Nanobody binders to the Cu and Ag efflux protein CusF

The target is CusF from Pseudomonadota: MKKVMMFFVACALTATSAMADEHDAMTEGELRKIDQAGQRVTLRHGPIDNLKMPPMTMVFRVQDASDLEGLTAGDKVRFHAEEENGSYVVTELEKAD

The starting nanobody, numbered sequentially along its chain, is: QLQLVESGGGLVQPGGSLRLSCEASGFTLSDVSSGWYRQAPGKQRELVAFIYDDGDTYYADSVKGRFTISRDNAKNTVYLQMNSLRPEDTAIYYCATVEDGEDPNGPAFAYWGKGTPVTVSS

Predicted structure:
Amino acid sequence: MKKVMMFFVACALTATSAMADEHDAMTEGELRKIDQAGQRVTLRHGPIDNLKMPPMTMVFRVQDASDLEGLTAGDKVRFHAEEENGSYVVTELEKAD
Amino acid sequence: QLQLVESGGGLVQPGGSLRLSCEASGFTLSDVSSGWYRQAPGKQRELVAFIYDDGDTYYADSVKGRFTISRDNAKNTVYLQMNSLRPEDTAIYYCATVEDGEDPNGPAFAYWGKGTPVTVSS
Repeated sequence: MKKVMMFFVACALTATSAMADEHDAMTEGELRKIDQAGQRVTLRHGPIDNLKMPPMTMVFRVQDASDLEGLTAGDKVRFHAEEENGSYVVTELEKAD
Repeated sequence: QLQLVESGGGLVQPGGSLRLSCEASGFTLSDVSSGWYRQAPGKQRELVAFIYDDGDTYYADSVKGRFTISRDNAKNTVYLQMNSLRPEDTAIYYCATVEDGEDPNGPAFAYWGKGTPVTVSS
């Protein structure tokens, strides 16, 4: 019978288990224009992975007008956008730190 | 007629450099976001670098520090300078533009070039 030699190797404790990006996918952007009455924003944004959208400047509809409170053009923001019935809608929008 | 014409691809050794060009006609590149995607055999197309209408840039992490995107508005051309090329950079490189459809109820418009092949091999 062969002797089984178990070598105990200390594993590094640092798992690089970053959460998947599509899990709560937030996009970084800059608020270029606010249309409060129309509930629209113009965002200069990085890639939007859930929409397979490249970096661009684009107009979005805003689902909840209360998300616009306290924001001004030039603000850095984080947001989530979805396609609904053929239009692009910001469903979450917050000022970024 | 809207057209994107890519050039500058080819065969290069590891550590080498190439400069890709994409000339646009029928629209103005400084009005849109434009740049480069790439697709290696058997892989999904991936973002490489983009330049916004105002001239700011965006890079994928895999190419930061090695690739530089620029635009010459007088020539209506976007460039990708690729330095320190690696075998992993081998792909077909596509020029792309994206513009807002002017209405949030409609899709953003995307327009693609035919692609220019880049091979990094010894």

All structures and binding outcomes described here are computed predictions, not measurements.

1. The first mutant is D54Y/V98H. In the starting nanobody, which serves as the baseline, D54 in CDR2 forms a salt bridge with target R44, and V98 in CDR3 rests against target P54 and M56. The mutant ranks far lower, and the baseline stands. No reliable binding pose emerges, so the cause could be the lost charge, a larger polar ring at a nonpolar contact, or both.

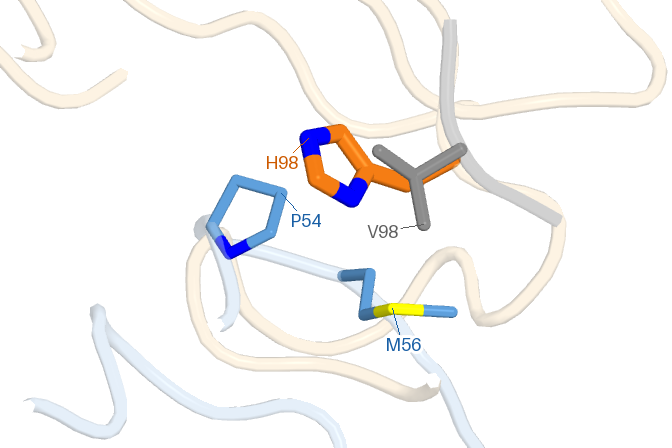
V98H is laid onto the baseline pose near target P54 and M56, with the old side chain in gray, the new one in orange and target residues in blue. Throughout, dashed lines are the polar contacts of just the one model drawn; the text follows the consensus of the predictions, so the two can differ.

2. D54E lengthens by one carbon the binder side chain that pairs with target R44. It scores about level with the baseline and is not kept. E54 holds on to R44 and also forms a salt bridge with target R32. Elsewhere, binder G101 replaces D100 in bonding to the target V59 backbone, and D100 moves from target M58 to T57. The extra ion pair may be worth little because charged groups give up favorable contacts with water to form it.

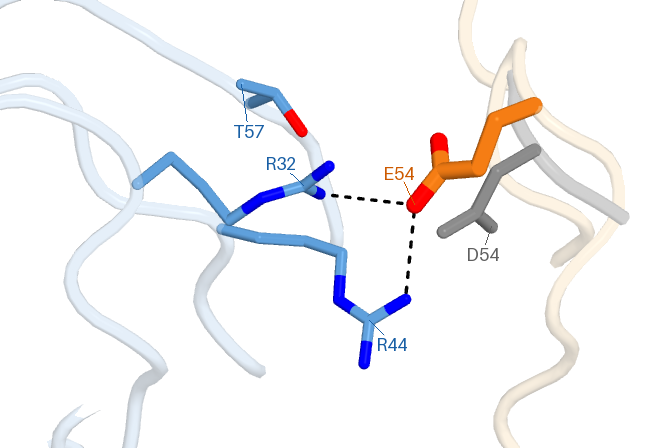
D54E is shown with target R32, R44 and T57.

3. Y52F/D56W alters two CDR2 residues. Binder Y52 lies against target R44, H45, P55 and M56 and hydrogen-bonds to the H45 backbone, while binder D56 forms a salt bridge with R44. The mutant is predicted to bind more weakly and is set aside. Its placement on the target is uncertain. Phenylalanine lacks the tyrosine hydroxyl and tryptophan replaces a charge with bulk, so either change could disrupt the polar contacts here.

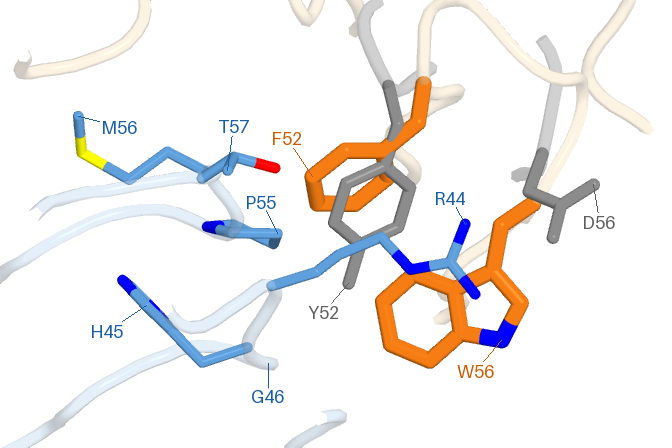
Y52F/D56W appears among target R44, H45, P55 and M56.

4. Y52D/D54W replaces the same binder tyrosine along with D54, a partner of target R44. This pair scores far below the baseline and is dropped. There is no dependable pose to inspect. Aspartate probably cannot cover target P55 and M56 as a ring does, and tryptophan offers the arginine no opposite charge.

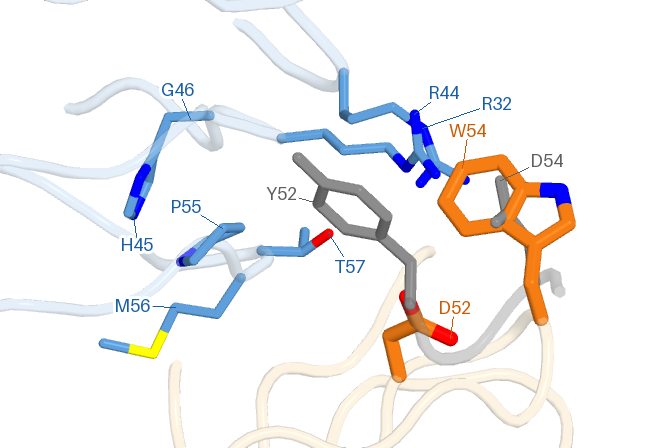
Y52D/D54W is drawn with target R32, R44, H45, P55 and M56.

5. S33N changes a CDR1 serine that hydrogen-bonds to the backbone of target P55 and touches M56. The mutant is predicted to bind much more tightly and becomes the baseline. N33 still touches M56 but loses the bond to P55. The new bonds appear in CDR3, where binder D100 leaves target M58 and V59, and both D100 and G101 hydrogen-bond to the target T57 backbone. The benefit may therefore be indirect, with asparagine helping CDR3 settle along the target strand.

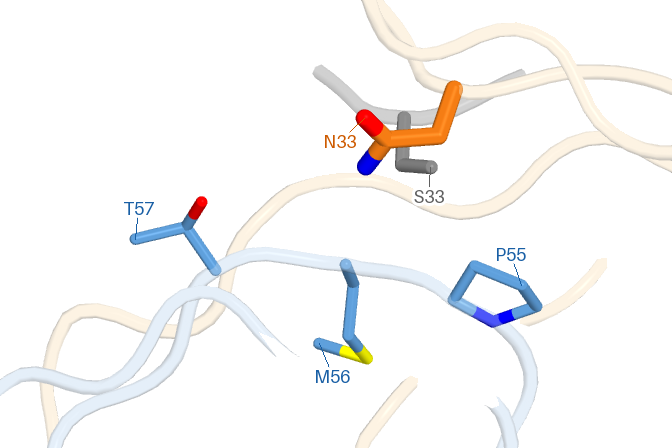
S33N sits beside target P55, M56 and T57.

6. D56S shortens and neutralizes a binder residue that leans on target R44 and pairs with its charge. Predicted binding is essentially unchanged, and the baseline keeps D56. The serine hydrogen-bonds to R44 instead. A small polar group seems sufficient here, perhaps because binder D54 still supplies a negative charge.

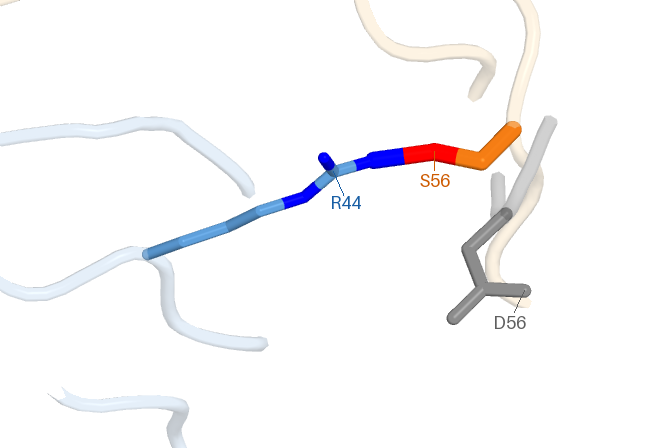
D56S is shown next to target R44.

7. F50H/Y52V replaces two binder rings: F50, which covers target P54 and P55, and Y52, which meets target R44, P55 and M56 and bonds to the H45 backbone. The result ranks far lower, and neither change is retained. The complex cannot be modelled with confidence. A plausible cause is the loss of nonpolar surface against the prolines, whose rings stack well with aromatic side chains, though the missing hydroxyl may also matter.

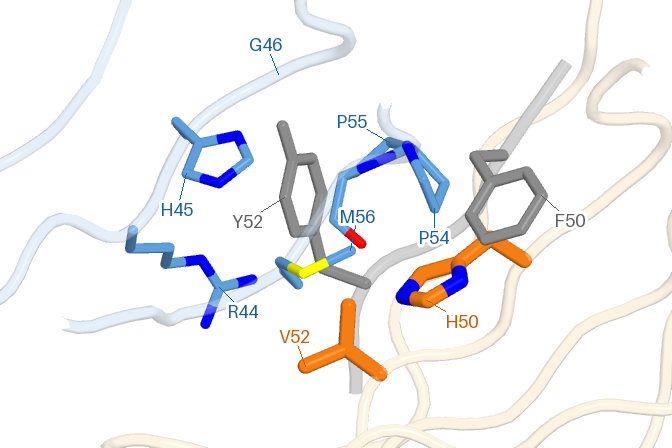
F50H/Y52V is pictured with target R44, H45, P54, P55 and M56.

8. Y58D/G106Y spans two binder loops. Y58 in CDR2 lies over target G46, P47 and P55, while G106 in CDR3 only grazes target M58, G86 and Y88. Predicted binding is much weaker, so the baseline holds. With no trustworthy pose, the effects cannot be separated. Aspartate may be a poor partner for the prolines, and tyrosine may not fit the loop shape that glycine allows.

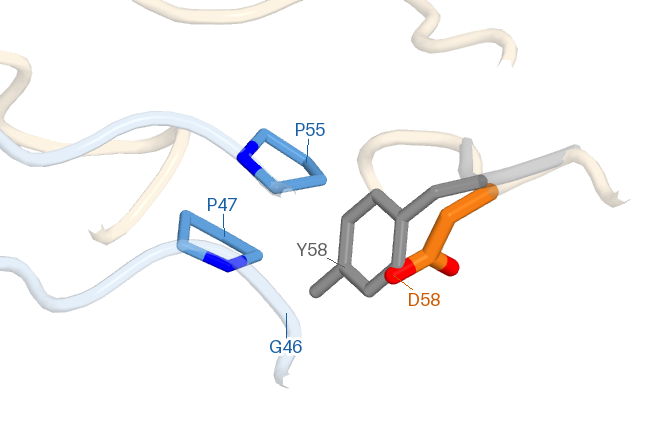
Y58D is laid onto the baseline pose beside target G46, P47 and P55.

9. D100E extends the CDR3 aspartate that touches target T57 and hydrogen-bonds to its backbone. The mutant scores far below the baseline and is discarded. It has no well-defined position on the target. Since the charge is the same and nothing else changes, side-chain length is the likely cause. A bond to a fixed backbone probably demands more exact geometry than binder position 54 needs to reach a flexible arginine.

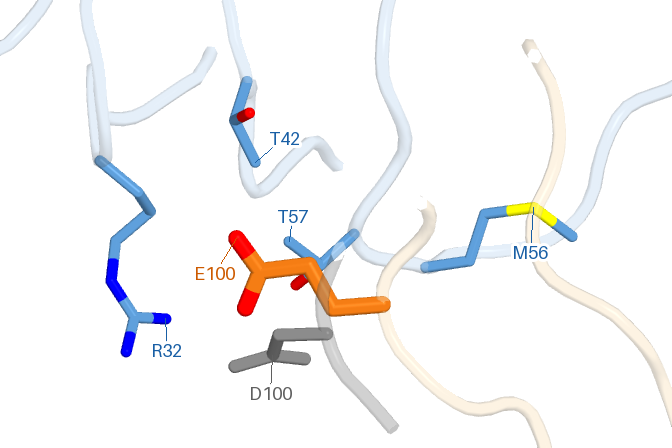
D100E is shown with target R32, T42, M56 and T57.

10. F50M/G106L changes the binder ring over target P54 and P55 and the glycine that skims target M58, G86 and Y88. It ranks far lower and is not carried forward. M50 reaches P55 but not P54, and L106 finds no consistent partner. Binder N33 also loses target M56, and binder P104 loses target R40. Thinner coverage of the prolines, a disturbed CDR3 loop or both could account for this.

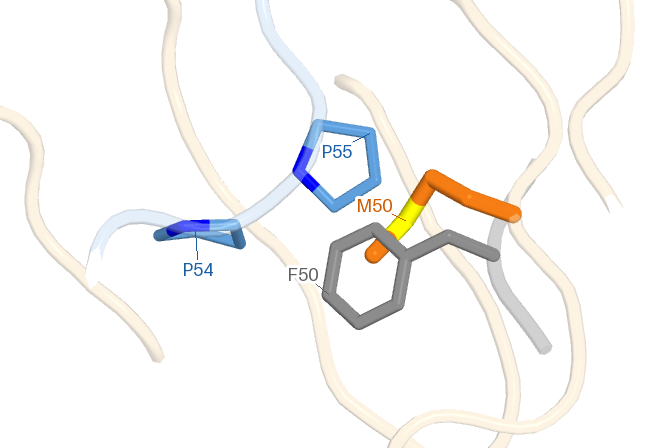
F50M appears beside target P54 and P55.

11. D54E/Y58F lengthens the binder acid facing target R44 and removes the hydroxyl from the ring on target G46, P47 and P55. The mutant ranks higher, and both changes join S33N in the baseline. E54 forms salt bridges with target R32 and R44, while F58 keeps the tyrosine's contacts. D54E alone makes little difference in mutant 2, which hints that the less polar ring helps. That comparison lacks N33, however, so the gain may depend on the combination.

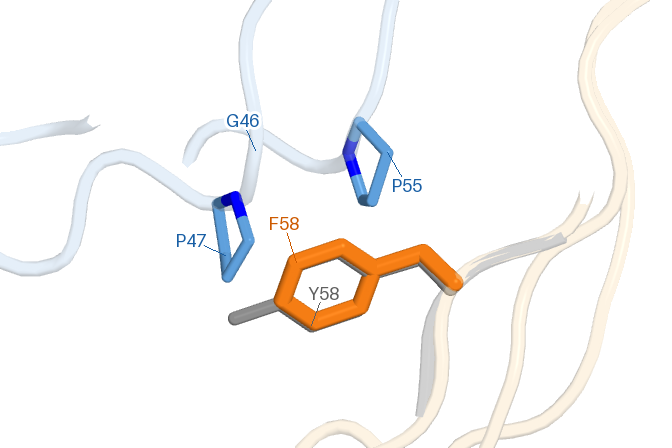
Y58F is drawn against target G46, P47 and P55.

12. D56L/F58W replaces an acidic partner of target R44 and enlarges the binder ring on target G46, P47 and P55. This mutant is predicted to bind far more weakly, leaving the baseline as it is. L56 hardly reaches R44, and W58 retains only P47. Binder Y37 and P104 also lose target P54 and R40, respectively. Because serine is tolerated at binder position 56, lost charge alone is an unlikely explanation. Leucine's inability to hydrogen-bond and tryptophan's size are both candidates.

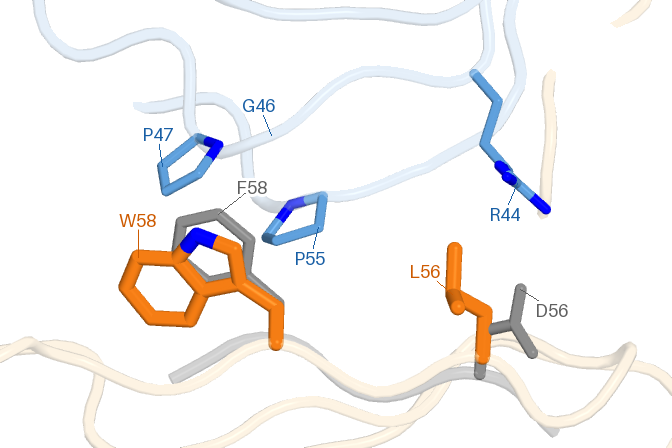
D56L/F58W is shown with target R44, G46, P47 and P55.

13. G101D adds an acidic side chain to a CDR3 residue whose backbone hydrogen-bonds to those of target T57 and V59. It scores far below the baseline and is dropped. The prediction yields no credible pose. Close backbone pairing probably leaves little room for aspartate, whose charge would also lie near the nonpolar target M58.

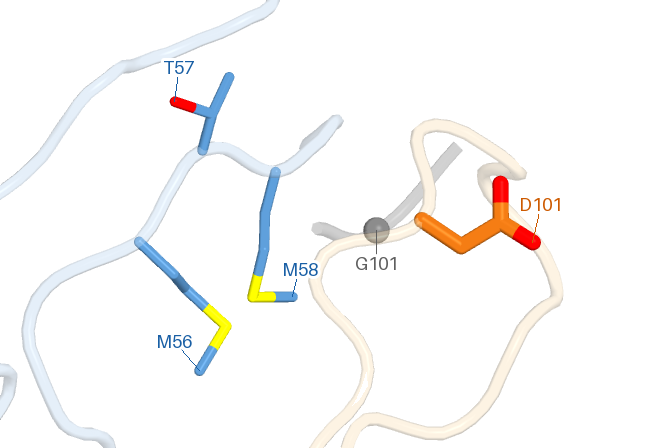
G101D is pictured near target M56, T57 and M58.

14. D103L/P104L changes neighbors in CDR3. D103 has only marginal contact with target M58 and V59, whereas P104 nestles against target R40, V59, F60 and R61 and shares a backbone hydrogen bond with Y88. The mutant ranks lower and is not kept. The pose shifts, with L103 taking over the proline's site and L104 moving to target S87 without the Y88 bond. Binder Y52 and P107 gain contact with target H45 and M53, respectively, while binder Y37 loses target P54. The new contacts apparently do not make up for the original loop arrangement.

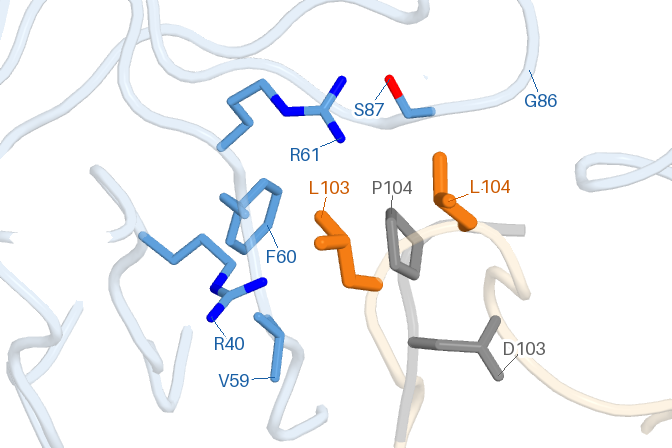
D103L/P104L is shown with the baseline binder laid onto the new pose, near target R40, V59, F60, R61 and S87.

15. D100Y/G106P replaces the binder aspartate bonded to the target T57 backbone and the glycine that brushes target M58 and Y88. Predicted binding is far weaker, and the baseline stays. The binding mode is unresolved. Mutant 9 suggests that losing D100 could be enough, although proline may also restrict the loop unfavorably.

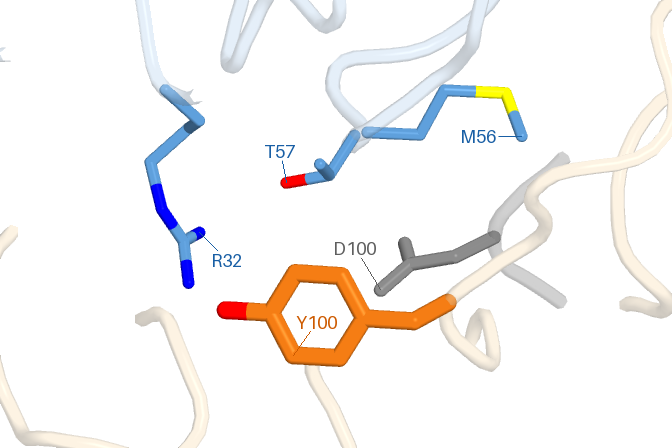
D100Y appears with target R32, M56 and T57.

16. G101A/A108P alters two small CDR3 residues. G101 pairs through its backbone with target T57 and V59, and A108 has no persistent target contact in the current baseline. The mutant scores above the baseline and replaces it. A101 preserves the backbone bonds and adds contact with target M58, while P108 fits against target M53, M56, M58 and Y88. Binder G106 gains a backbone hydrogen bond to target G86. Both changes add compact nonpolar surface beside methionines and may stiffen the loop, so neither can be credited alone.

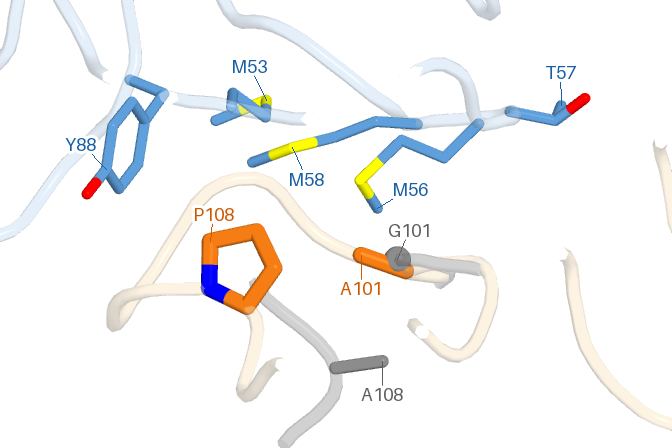
G101A/A108P is drawn among target M53, M56, T57, M58 and Y88.

17. F58Y/V98Y restores the hydroxyl on the binder ring touching target G46 and P47, and enlarges the valine against target P54 and M56. It ranks far lower, so neither change stays. Y58 touches only P47, and Y98 has the same partners as valine. These contacts do little to explain so large a drop. Crowding at binder position 98 is plausible, since earlier baselines accommodate Y58.

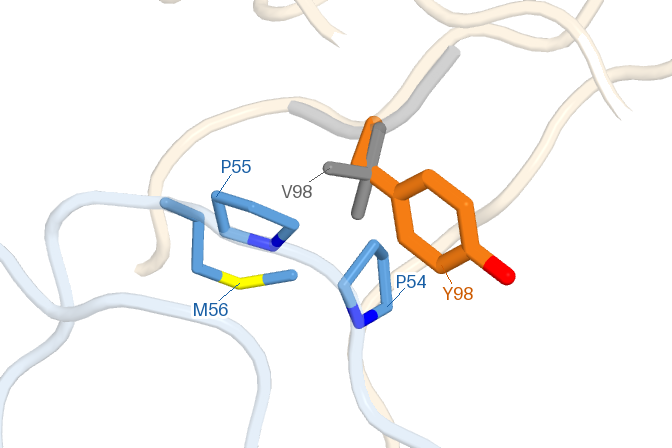
V98Y is shown beside target P54, P55 and M56.

18. F50N/D56T puts small polar residues in place of the binder ring on target P54 and P55 and an aspartate paired with target R44. The mutant is predicted to bind more weakly and is set aside. N50 keeps P55 but loses P54, while T56 touches R44 and hydrogen-bonds to it. As serine makes a similar bond without penalty in mutant 6, the missing ring is the likelier cause.

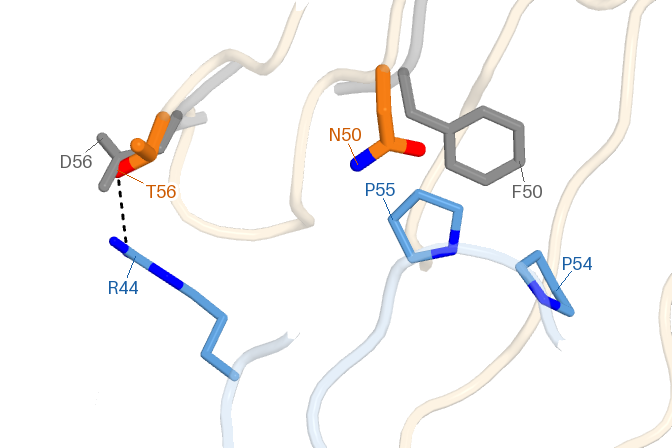
F50N/D56T is pictured with target R44, P54 and P55.

19. V98I/P107I changes the CDR3 valine on target P54 and M56 and a proline that only just reaches target Y88. The mutant scores below the baseline and is not adopted. I98 keeps the valine's partners and I107 makes fuller contact with Y88, so the contacts do not explain the decline. Binder position 98 may have no room to spare, or P107 may help shape the loop.

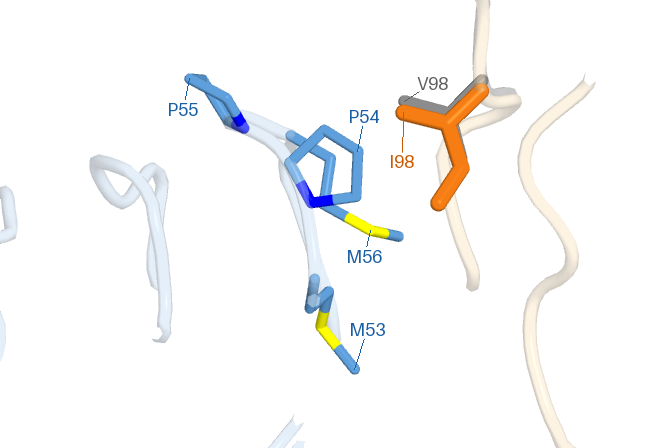
V98I appears near target M53, P54, P55 and M56.

The best design overall is mutant 16, which carries S33N/D54E/Y58F/G101A/A108P. It ranks far higher than the starting nanobody, and its interface is predicted with confidence.

Its sequence is: QLQLVESGGGLVQPGGSLRLSCEASGFTLSDVNSGWYRQAPGKQRELVAFIYDEGDTFYADSVKGRFTISRDNAKNTVYLQMNSLRPEDTAIYYCATVEDAEDPNGPPFAYWGKGTPVTVSS

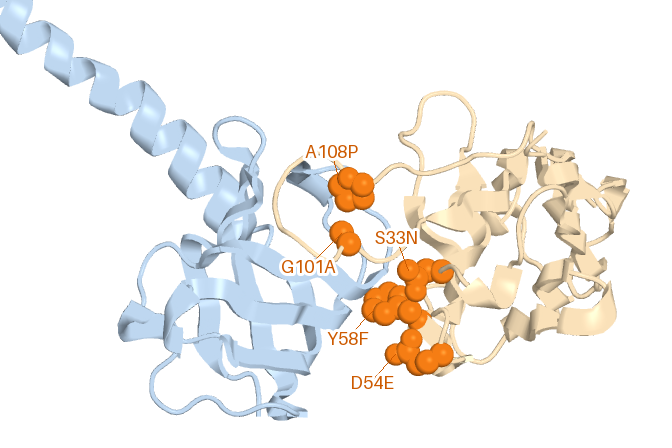
The whole final complex is shown with the target in pale blue, the binder in pale orange and the side chains that differ from the start as orange spheres.

The predictions favor a binder that covers CusF's prolines with nonpolar side chains. Binder F50 lies on target P54 and P55, supported by framework residues Y37 and L47, and binder F58 covers target G46 and P47. Binder Y52 combines a ring against target R44, P55 and M56 with a hydrogen bond to the H45 backbone. Facing target R44, an acid of either length serves at binder position 54, with glutamate also reaching target R32, and aspartate or serine serves at position 56.

Along the target strand from M56 to R61, the predictions favor a compact CDR3 that bonds to the backbone. This means valine at binder position 98, aspartate at 100, a small residue such as alanine at 101, and prolines at 104 and 108, the latter against target M53, M56, M58 and Y88. Binder N105 and G106 add hydrogen bonds to target S87 and G86. Asparagine at binder position 33 gives the clearest predicted gain from a single change, possibly by helping to seat this loop.

The clearest changes to avoid are a longer acid at binder position 100 and aspartate at 101, each of which sharply weakens predicted binding by itself. Evidence from paired changes is less certain, but it argues against removing the binder's rings at 50, 52 or 58, placing large hydrophobic residues at 54 or 56, using tryptophan at 58, enlarging V98, or replacing P104, G106 or P107.